# Nanobody substitutions at a helix-and-strand site on FlgJ

This site on FlgJ, the flagellum-specific peptidoglycan hydrolase of Sphingobacterium, mixes acidic, basic and nonpolar side chains on helices beside an extended strand. A binder must accommodate all three while paying for the water it strips from polar groups.

Target sequence: MNFKTLKNYVAVLILIVSSYATASAQSNQFYIDKYSPVAQEMMQEHGVPASVILAIAMHESAHGNSKIAKNLNNHFGIKGKNNSKVINSAYKGYKSVLDSYNDFISLVKRKKTTTPLFEENRGQNYKAWVGALAKAGYSRTKDWSAKVIKTIEMYDLDSFDKNPTTISRKLTASK

Starting nanobody: QVQLQESGGGLVQPGGSLRLSCAASGTFASLDAAGWYRQAPGKERELVASILENDYTLYAESVEGRFTISRDNVKNTLYLQMNSLKPEDTAMYYCRDYDTASWGQGTQVTVSS

Backbone model:
Amino acid sequence: MNFKTLKNYVAVLILIVSSYATASAQSNQFYIDKYSPVAQEMMQEHGVPASVILAIAMHESAHGNSKIAKNLNNHFGIKGKNNSKVINSAYKGYKSVLDSYNDFISLVKRKKTTTPLFEENRGQNYKAWVGALAKAGYSRTKDWSAKVIKTIEMYDLDSFDKNPTTISRKLTASK
Amino acid sequence: QVQLQESGGGLVQPGGSLRLSCAASGTFASLDAAGWYRQAPGKERELVASILENDYTLYAESVEGRFTISRDNVKNTLYLQMNSLKPEDTAMYYCRDYDTASWGQGTQVTVSS
Repeated sequence: MNFKTLKNYVAVLILIVSSYATASAQSNQFYIDKYSPVAQEMMQEHGVPASVILAIAMHESAHGNSKIAKNLNNHFGIKGKNNSKVINSAYKGYKSVLDSYNDFISLVKRKKTTTPLFEENRGQNYKAWVGALAKAGYSRTKDWSAKVIKTIEMYDLDSFDKNPTTISRKLTASK
Repeated sequence: QVQLQESGGGLVQPGGSLRLSCAASGTFASLDAAGWYRQAPGKERELVASILENDYTLYAESVEGRFTISRDNVKNTLYLQMNSLKPEDTAMYYCRDYDTASWGQGTQVTVSS
């Protein structure tokens, strides 16, 4: 490796590290701004708190920056079939990120531990919802629920549950 | 950095129409995911409409059926077609690019008889 090639490699590494740190901080707030209206619409339609939807998506997708998020449109870490030529993954592939949001809602509806929450805790009590998903085995990581709750608290995501904007969807992604 | 410039506001009678534009320029300028917001005097800024990837659109219920969000990816311009305007639509209207968290300076819409 000659000096010019090593110099270029070091310069690229420094730029990547600096850009990653800056992009990570901005990416968290960008993700919230972009997807909080979607999460609120889904809360109003289906009952899952917007805070829970956002925090799990942020955690499972590294704020939209993970390889499964970028290559599979998978923001929730749901396992399943994909046709990717880019990555070798057990994670489900989607035509759009919003399809992964809809699939997450369907997954939550299938869990026995969440059934009472859909009737009695629509759009509220995010700790109960996260706890119910943890009991259903959403993640094998032992501190998953604590990390998701910390994300809700760090970004004040429960504010989207308490003062929901009434929102309607006009168009859907094509099939 | 992305710079956003709104235009197309003005004074209009109830029942009238306006078309707002938001031109994006600068490094990484795109409006792949963007929205319109408004703020009336003494009120908090509220979402009016969003457009995301795959043309997924969301509207505040108060404007549904009257307003249409769209974009032109060639011109990097976001639009808000506002029909059947009401006095309650009077506000400063802001464009936001979600990928850069940028805001425009706003364009005033006044609906008055």

Structures and outcomes here all come from computation, with no experiment behind them. Numbering runs sequentially along each chain, without an antibody scheme. Every substitution is in the nanobody, and each mutant is made from and compared with the incumbent, the best design so far.

## Aspartate 55 to glutamate, arginine 96 to tryptophan

This mutant ranks far lower, with no reliable pose. Asp55 in CDR2 has no steady contact, while Arg96 in CDR3 forms a salt bridge with target Asp33. A bulky indole may fit poorly there, although the substitutions cannot be judged separately.

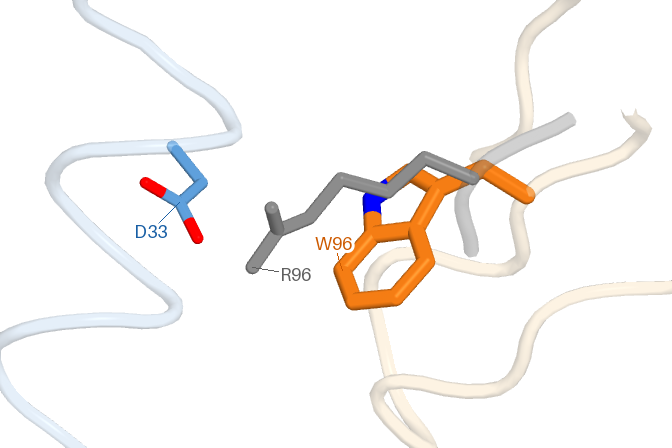
Arginine 96 to tryptophan near target Asp33, with the old side chain gray, the new one orange and target residues blue. The close-ups each come from a single predicted structure, whose polar contacts are dashed; the description keeps to bonds found in a majority of the models.

## Leucine 52 to tyrosine

This substitution is predicted to strengthen binding greatly and gives a new incumbent. Tyr52 in CDR2 keeps the leucine's packing on target Lys34 and Leu98, reaches Val38, and hydrogen-bonds to the Lys34 backbone. A ring with a polar tip apparently suits this patch, outweighing the contacts that binder Ala33 and Glu53 lose with Lys34.

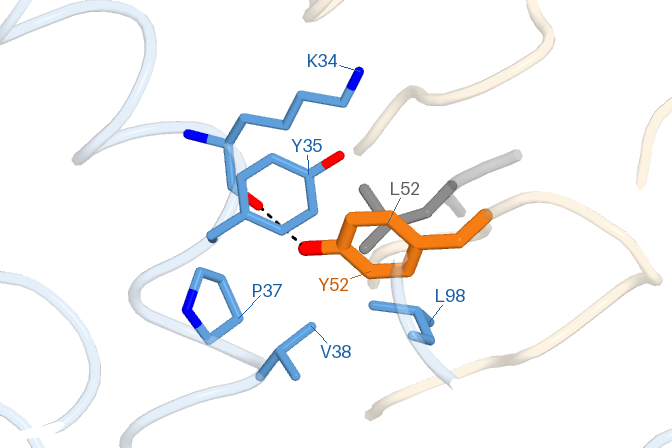
Leucine 52 to tyrosine, among target Lys34, Tyr35, Pro37, Val38 and Leu98.

## Threonine 57 to serine, leucine 58 to glutamate

The pair ranks far lower and cannot be placed confidently. In the incumbent's CDR2, Thr57 pairs its backbone with target Lys170, and Leu58 nestles among target Pro37, Val38, Glu41, Ile167 and Arg169. Burying a carboxylate in that largely nonpolar setting is the likelier problem.

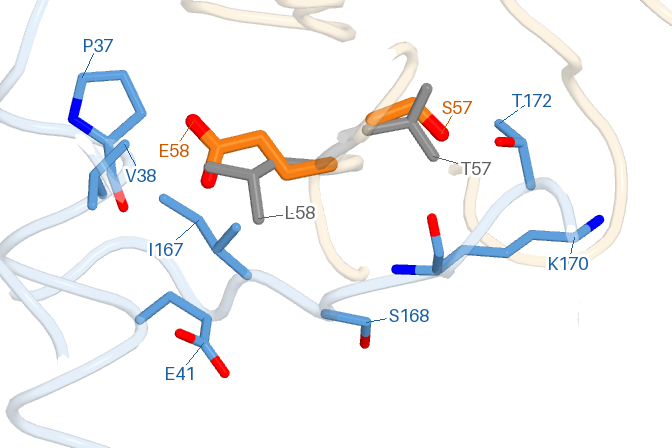
Leucine 58 to glutamate and threonine 57 to serine, overlaid on the earlier pose near target Val38, Glu41 and Lys170.

## Serine 50 to isoleucine, arginine 96 to isoleucine

Predicted binding is essentially unchanged, so the incumbent stays. Ile50 in CDR2 packs against target Pro37, which serine only grazes. Ile96 trades the salt bridge with target Asp33 for packing on Phe30, and binder Glu53 regains its bridge to target Lys34. The Asp33 bridge thus seems replaceable.

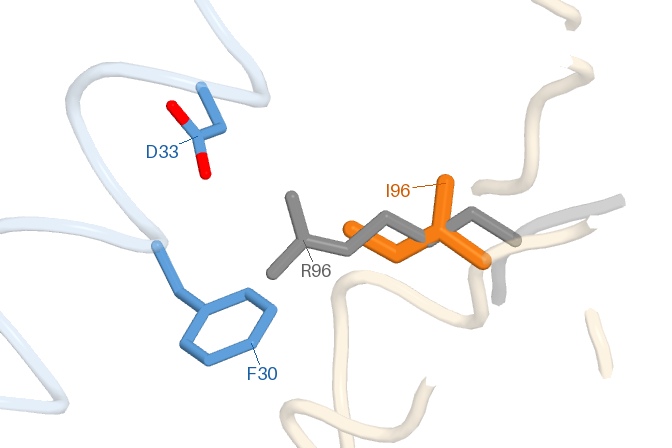
Arginine 96 to isoleucine, beside target Phe30 and Asp33.

## Tyrosine 56 to lysine, threonine 57 to glutamate

This mutant ranks about level with the incumbent and is not kept. Lys56 in CDR2 preserves the tyrosine's packing on target Leu98 and Arg169. Its new salt bridge to target Glu41 may be offset by repulsion from Arg169. Glu57 retains the backbone pairing with target Lys170, which needs no particular side chain.

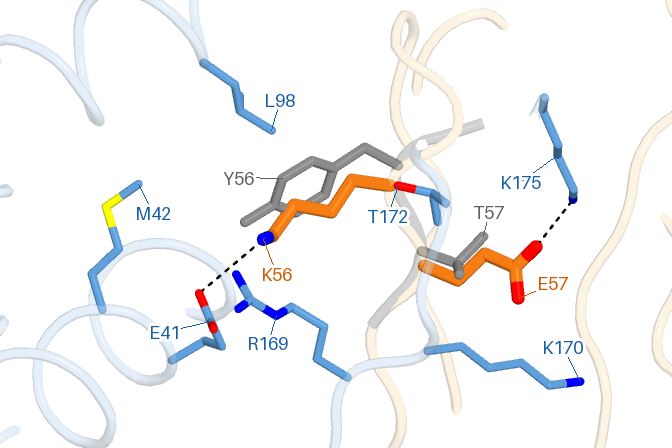
Tyrosine 56 to lysine and threonine 57 to glutamate, near target Glu41, Leu98, Arg169 and Lys170.

## Glutamate 53 to isoleucine, tyrosine 56 to methionine, leucine 58 to phenylalanine, tyrosine 59 to glutamine

Together these rank far lower, leaving no dependable pose. They disturb much of CDR2, including Glu53's hydrogen bond to the backbone of target Val97 and Tyr59's packing on target Lys170. Phenylalanine may crowd the space around position 58, but no single cause is isolated.

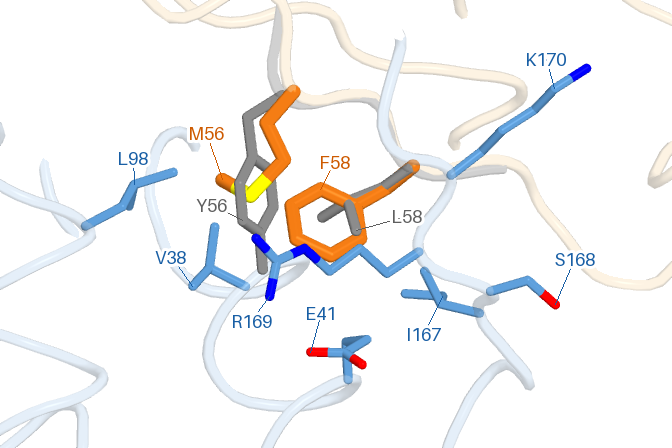
Leucine 58 to phenylalanine and tyrosine 56 to methionine, superimposed on the earlier pose near target Val38, Leu98 and Arg169.

## Leucine 58 to lysine

Alone, this substitution is predicted to weaken binding severely, and the pose becomes uncertain. Although target Glu41 offers an opposite charge, Arg169 is also close, and Pro37, Val38 and Ile167 cannot solvate an ammonium group. The pocket appears to favor a compact hydrocarbon.

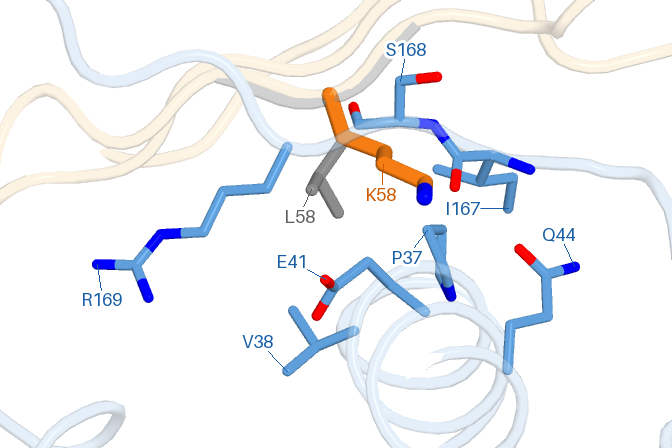
Leucine 58 to lysine, laid onto the earlier pose among target Pro37, Val38, Glu41, Ile167 and Arg169.

## Aspartate 55 to asparagine, tyrosine 98 to leucine

This pair ranks higher and becomes the incumbent. Where Asp55 rests against target Thr172, Asn55 hydrogen-bonds to it through its own backbone. In CDR3, leucine packs on target Lys34 as tyrosine does, so the ring seems unnecessary. Either change could supply the gain.

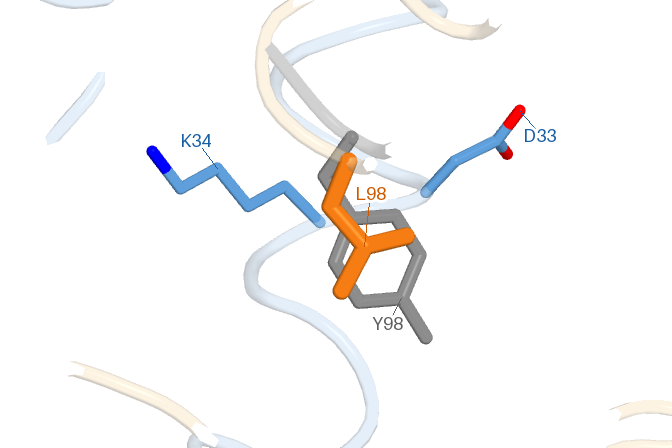
Tyrosine 98 to leucine, beside target Asp33 and Lys34.

## Tyrosine 56 to threonine, leucine 98 to valine

Predicted binding weakens sharply. Thr56 still touches target Leu98, Arg169 and Leu171, but lacks the tyrosine's hydrogen bonds to Glu41 and Arg169, probably because it is too short. Binder Val98 stays on target Lys34 and adds Asp33. Contacts also shift around binder Glu53, complicating the explanation.

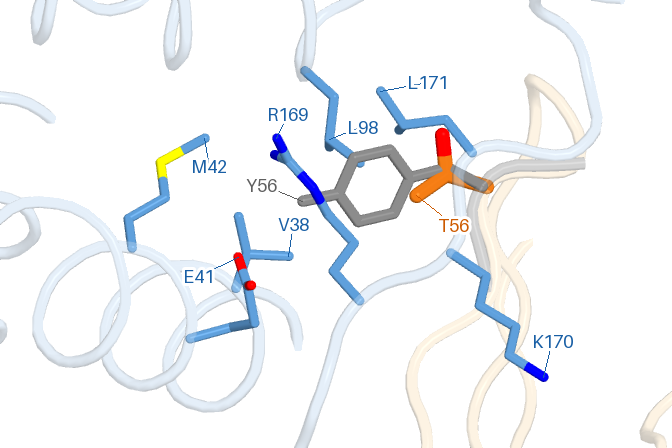
Tyrosine 56 to threonine, near target Glu41, Leu98, Arg169 and Leu171.

## Asparagine 54 to arginine, threonine 57 to glutamine

The mutant is predicted to strengthen binding and takes over as incumbent. Asn54 in CDR2 only brushes target Ser96, whereas the longer, positive Arg54 forms a salt bridge with target Asp99, a plausible source of the gain. Gln57 keeps the backbone pairing with target Lys170 but loses threonine's additional hydrogen bond, and framework Glu61 loses one to target Thr166.

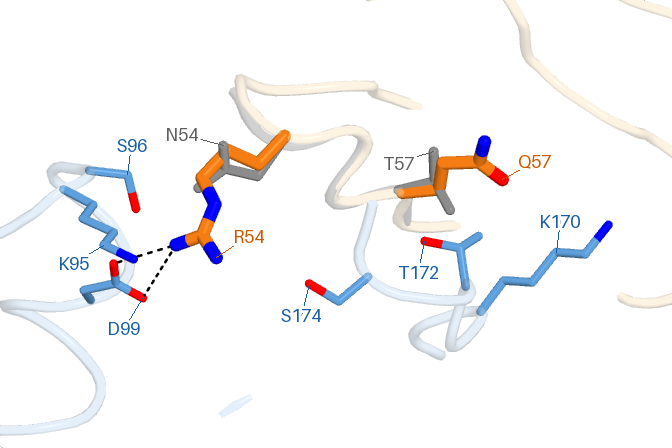
Asparagine 54 to arginine and threonine 57 to glutamine, near target Ser96, Asp99 and Lys170.

## Glutamine 57 to threonine, threonine 100 to serine

The ranking hardly moves, and the incumbent stands. The hydrogen bonds from binder Thr57 to target Lys170 and from binder Glu61 to target Thr166 return without evident benefit. Ser100 in CDR3 just skims target Phe30, where threonine has no steady contact.

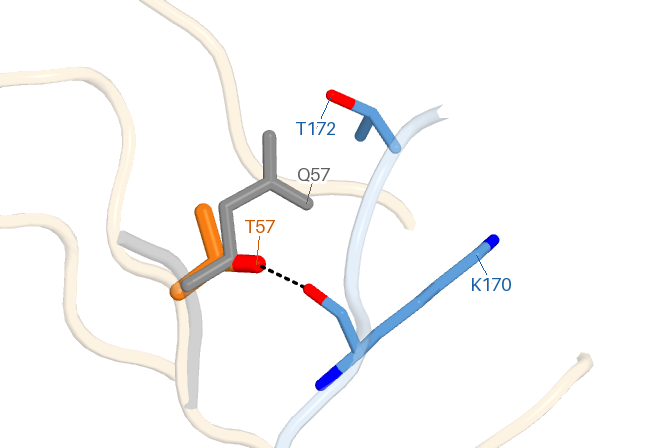
Glutamine 57 to threonine, beside target Lys170 and Thr172.

## Tyrosine 52 to phenylalanine, tyrosine 59 to serine

This combination ranks lower. Phe52 retains the packing on target Lys34, Val38 and Leu98 but has no hydroxyl for the Lys34 backbone. Ser59 keeps its backbone pairing with target Ser168 yet no longer covers Lys170. Both losses could contribute.

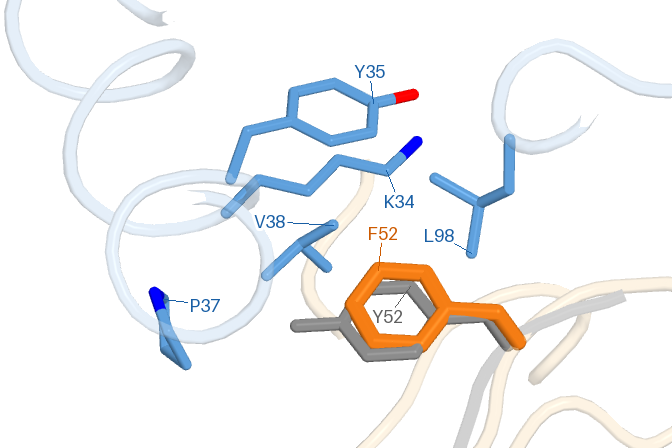
Tyrosine 52 to phenylalanine, among target Lys34, Val38 and Leu98.

## Glutamate 53 to asparagine, tyrosine 56 to serine

These substitutions are predicted to weaken binding substantially. Asn53 sits closer against target Ser96, but Ser56 loses the packing on target Arg169 and scarcely reaches Leu98 or Leu171. Binder Arg54's bridge to target Asp99 also disappears. Again, a short residue at 56 accompanies a large decline.

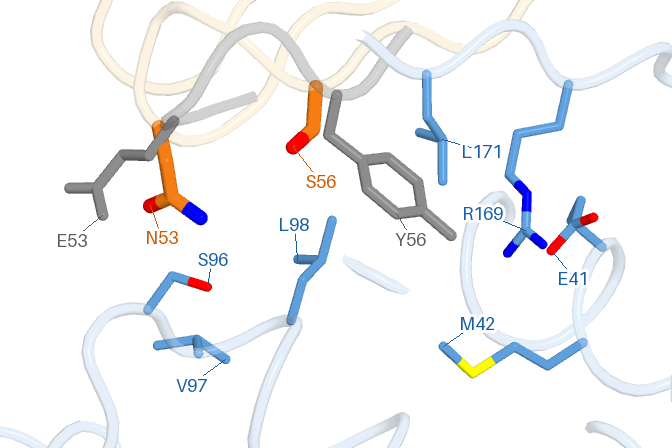
Tyrosine 56 to serine and glutamate 53 to asparagine, near target Ser96, Leu98, Arg169 and Leu171.

## Tyrosine 52 to leucine, tyrosine 56 to arginine, glutamine 57 to threonine, leucine 98 to arginine

The mutant ranks far lower and has no trustworthy pose. It undoes the favorable tyrosine at 52 and puts positive charges where the incumbent packs on target Arg169 and Lys34. Repulsion may compound the loss, though lysine at 56 is tolerated in an earlier mutant.

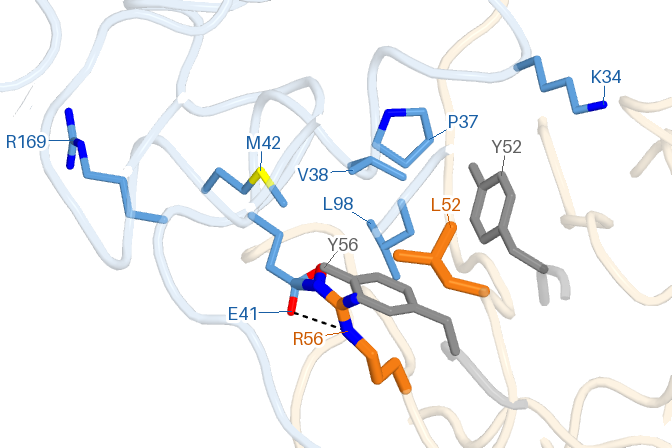
Tyrosine 52 to leucine and tyrosine 56 to arginine, near target Lys34, Val38, Leu98 and Arg169.

## Glutamine 57 to threonine, tyrosine 59 to tryptophan, threonine 100 to arginine, alanine 101 to glycine

This set ranks higher and is carried forward. Binder residues 57 and 59 keep their backbone pairing, and Trp59 spreads across target Ser168, Arg169 and Lys170, where tyrosine packs only on Lys170. In CDR3, Arg100 and Gly101 merely graze target Phe30, so Ala101's packing there fades. The broader indole is the likeliest contributor, but it is not tested alone.

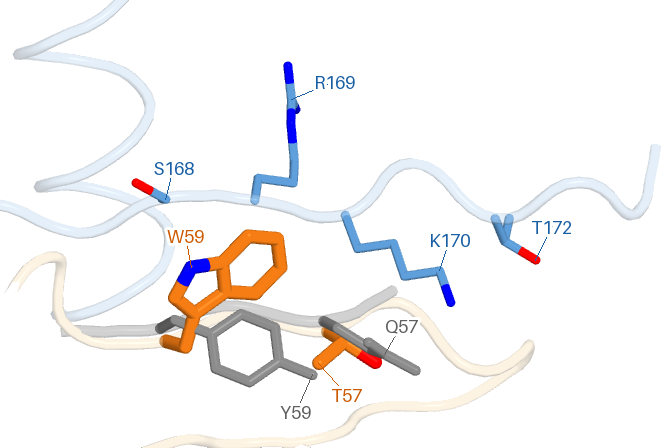
Tyrosine 59 to tryptophan and glutamine 57 to threonine, along target Ser168, Arg169, Lys170 and Thr172.

## Glutamate 53 to lysine, tyrosine 56 to phenylalanine, arginine 96 to valine, leucine 98 to threonine

The ranking falls steeply, and no convincing pose emerges. The changes remove the hydroxyl of Tyr56, a residue that hydrogen-bonds to target Arg169, and the charge that pairs with target Asp33. They also alter the side chains facing target Val97 and Lys34. The losses may accumulate, but their shares are unknown.

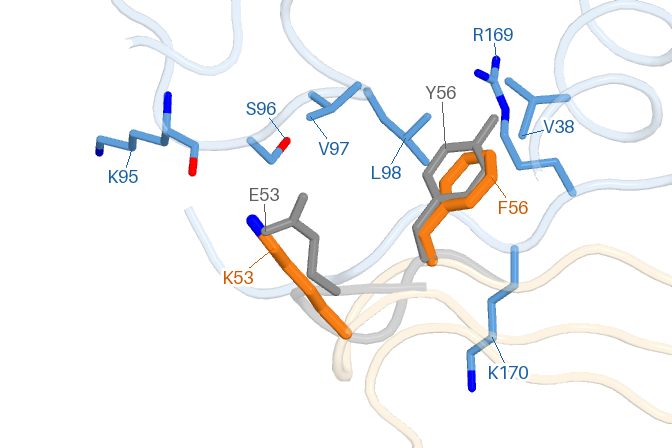
Tyrosine 56 to phenylalanine and glutamate 53 to lysine, overlaid on the earlier pose near target Ser96, Val97, Leu98 and Arg169.

## The resulting design

The best design is the Trp59 mutant, which ranks far above the start and has a confidently predicted interface. It carries Tyr52, Arg54, Asn55, Trp59, Leu98, Arg100 and Gly101, with position 57 back at threonine.

Final sequence: QVQLQESGGGLVQPGGSLRLSCAASGTFASLDAAGWYRQAPGKERELVASIYERNYTLWAESVEGRFTISRDNVKNTLYLQMNSLKPEDTAMYYCRDLDRGSWGQGTQVTVSS

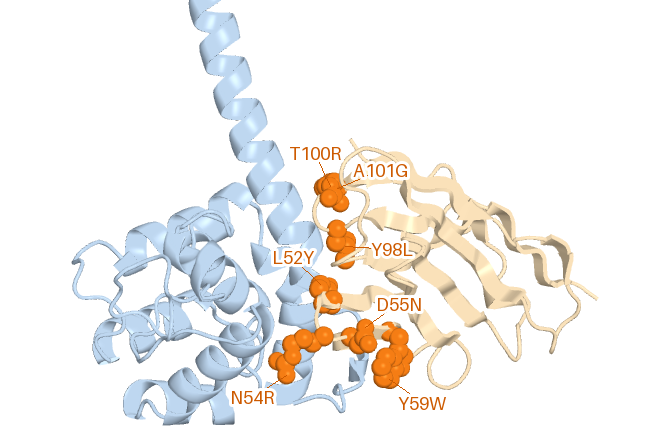
The final complex, with the target pale blue, the binder pale orange and side chains that differ from the start as orange spheres.

## What this target wants

The predictions favor an interface led by CDR2, with binder residues 57, 59 and 61 pairing their backbones with target Lys170, Ser168 and Thr166. Position 57 accepts several side chains, while 59 seems to prefer a broad aromatic. They favor tyrosine at 52 against the target helix, leucine at 58 in the nonpolar pocket, and a long side chain with a polar tip at 56.

Arginine appears to suit 54, although in the final model it contacts target Lys95 and Thr172 instead of Asp99. In CDR3, binder Leu98 packs on target Lys34 and binder Asp99 pairs with its charge, while Arg96's bridge to target Asp33 looks negotiable.

The predictions argue against charge at 58, short residues at 56, and giving up the tyrosine at 52.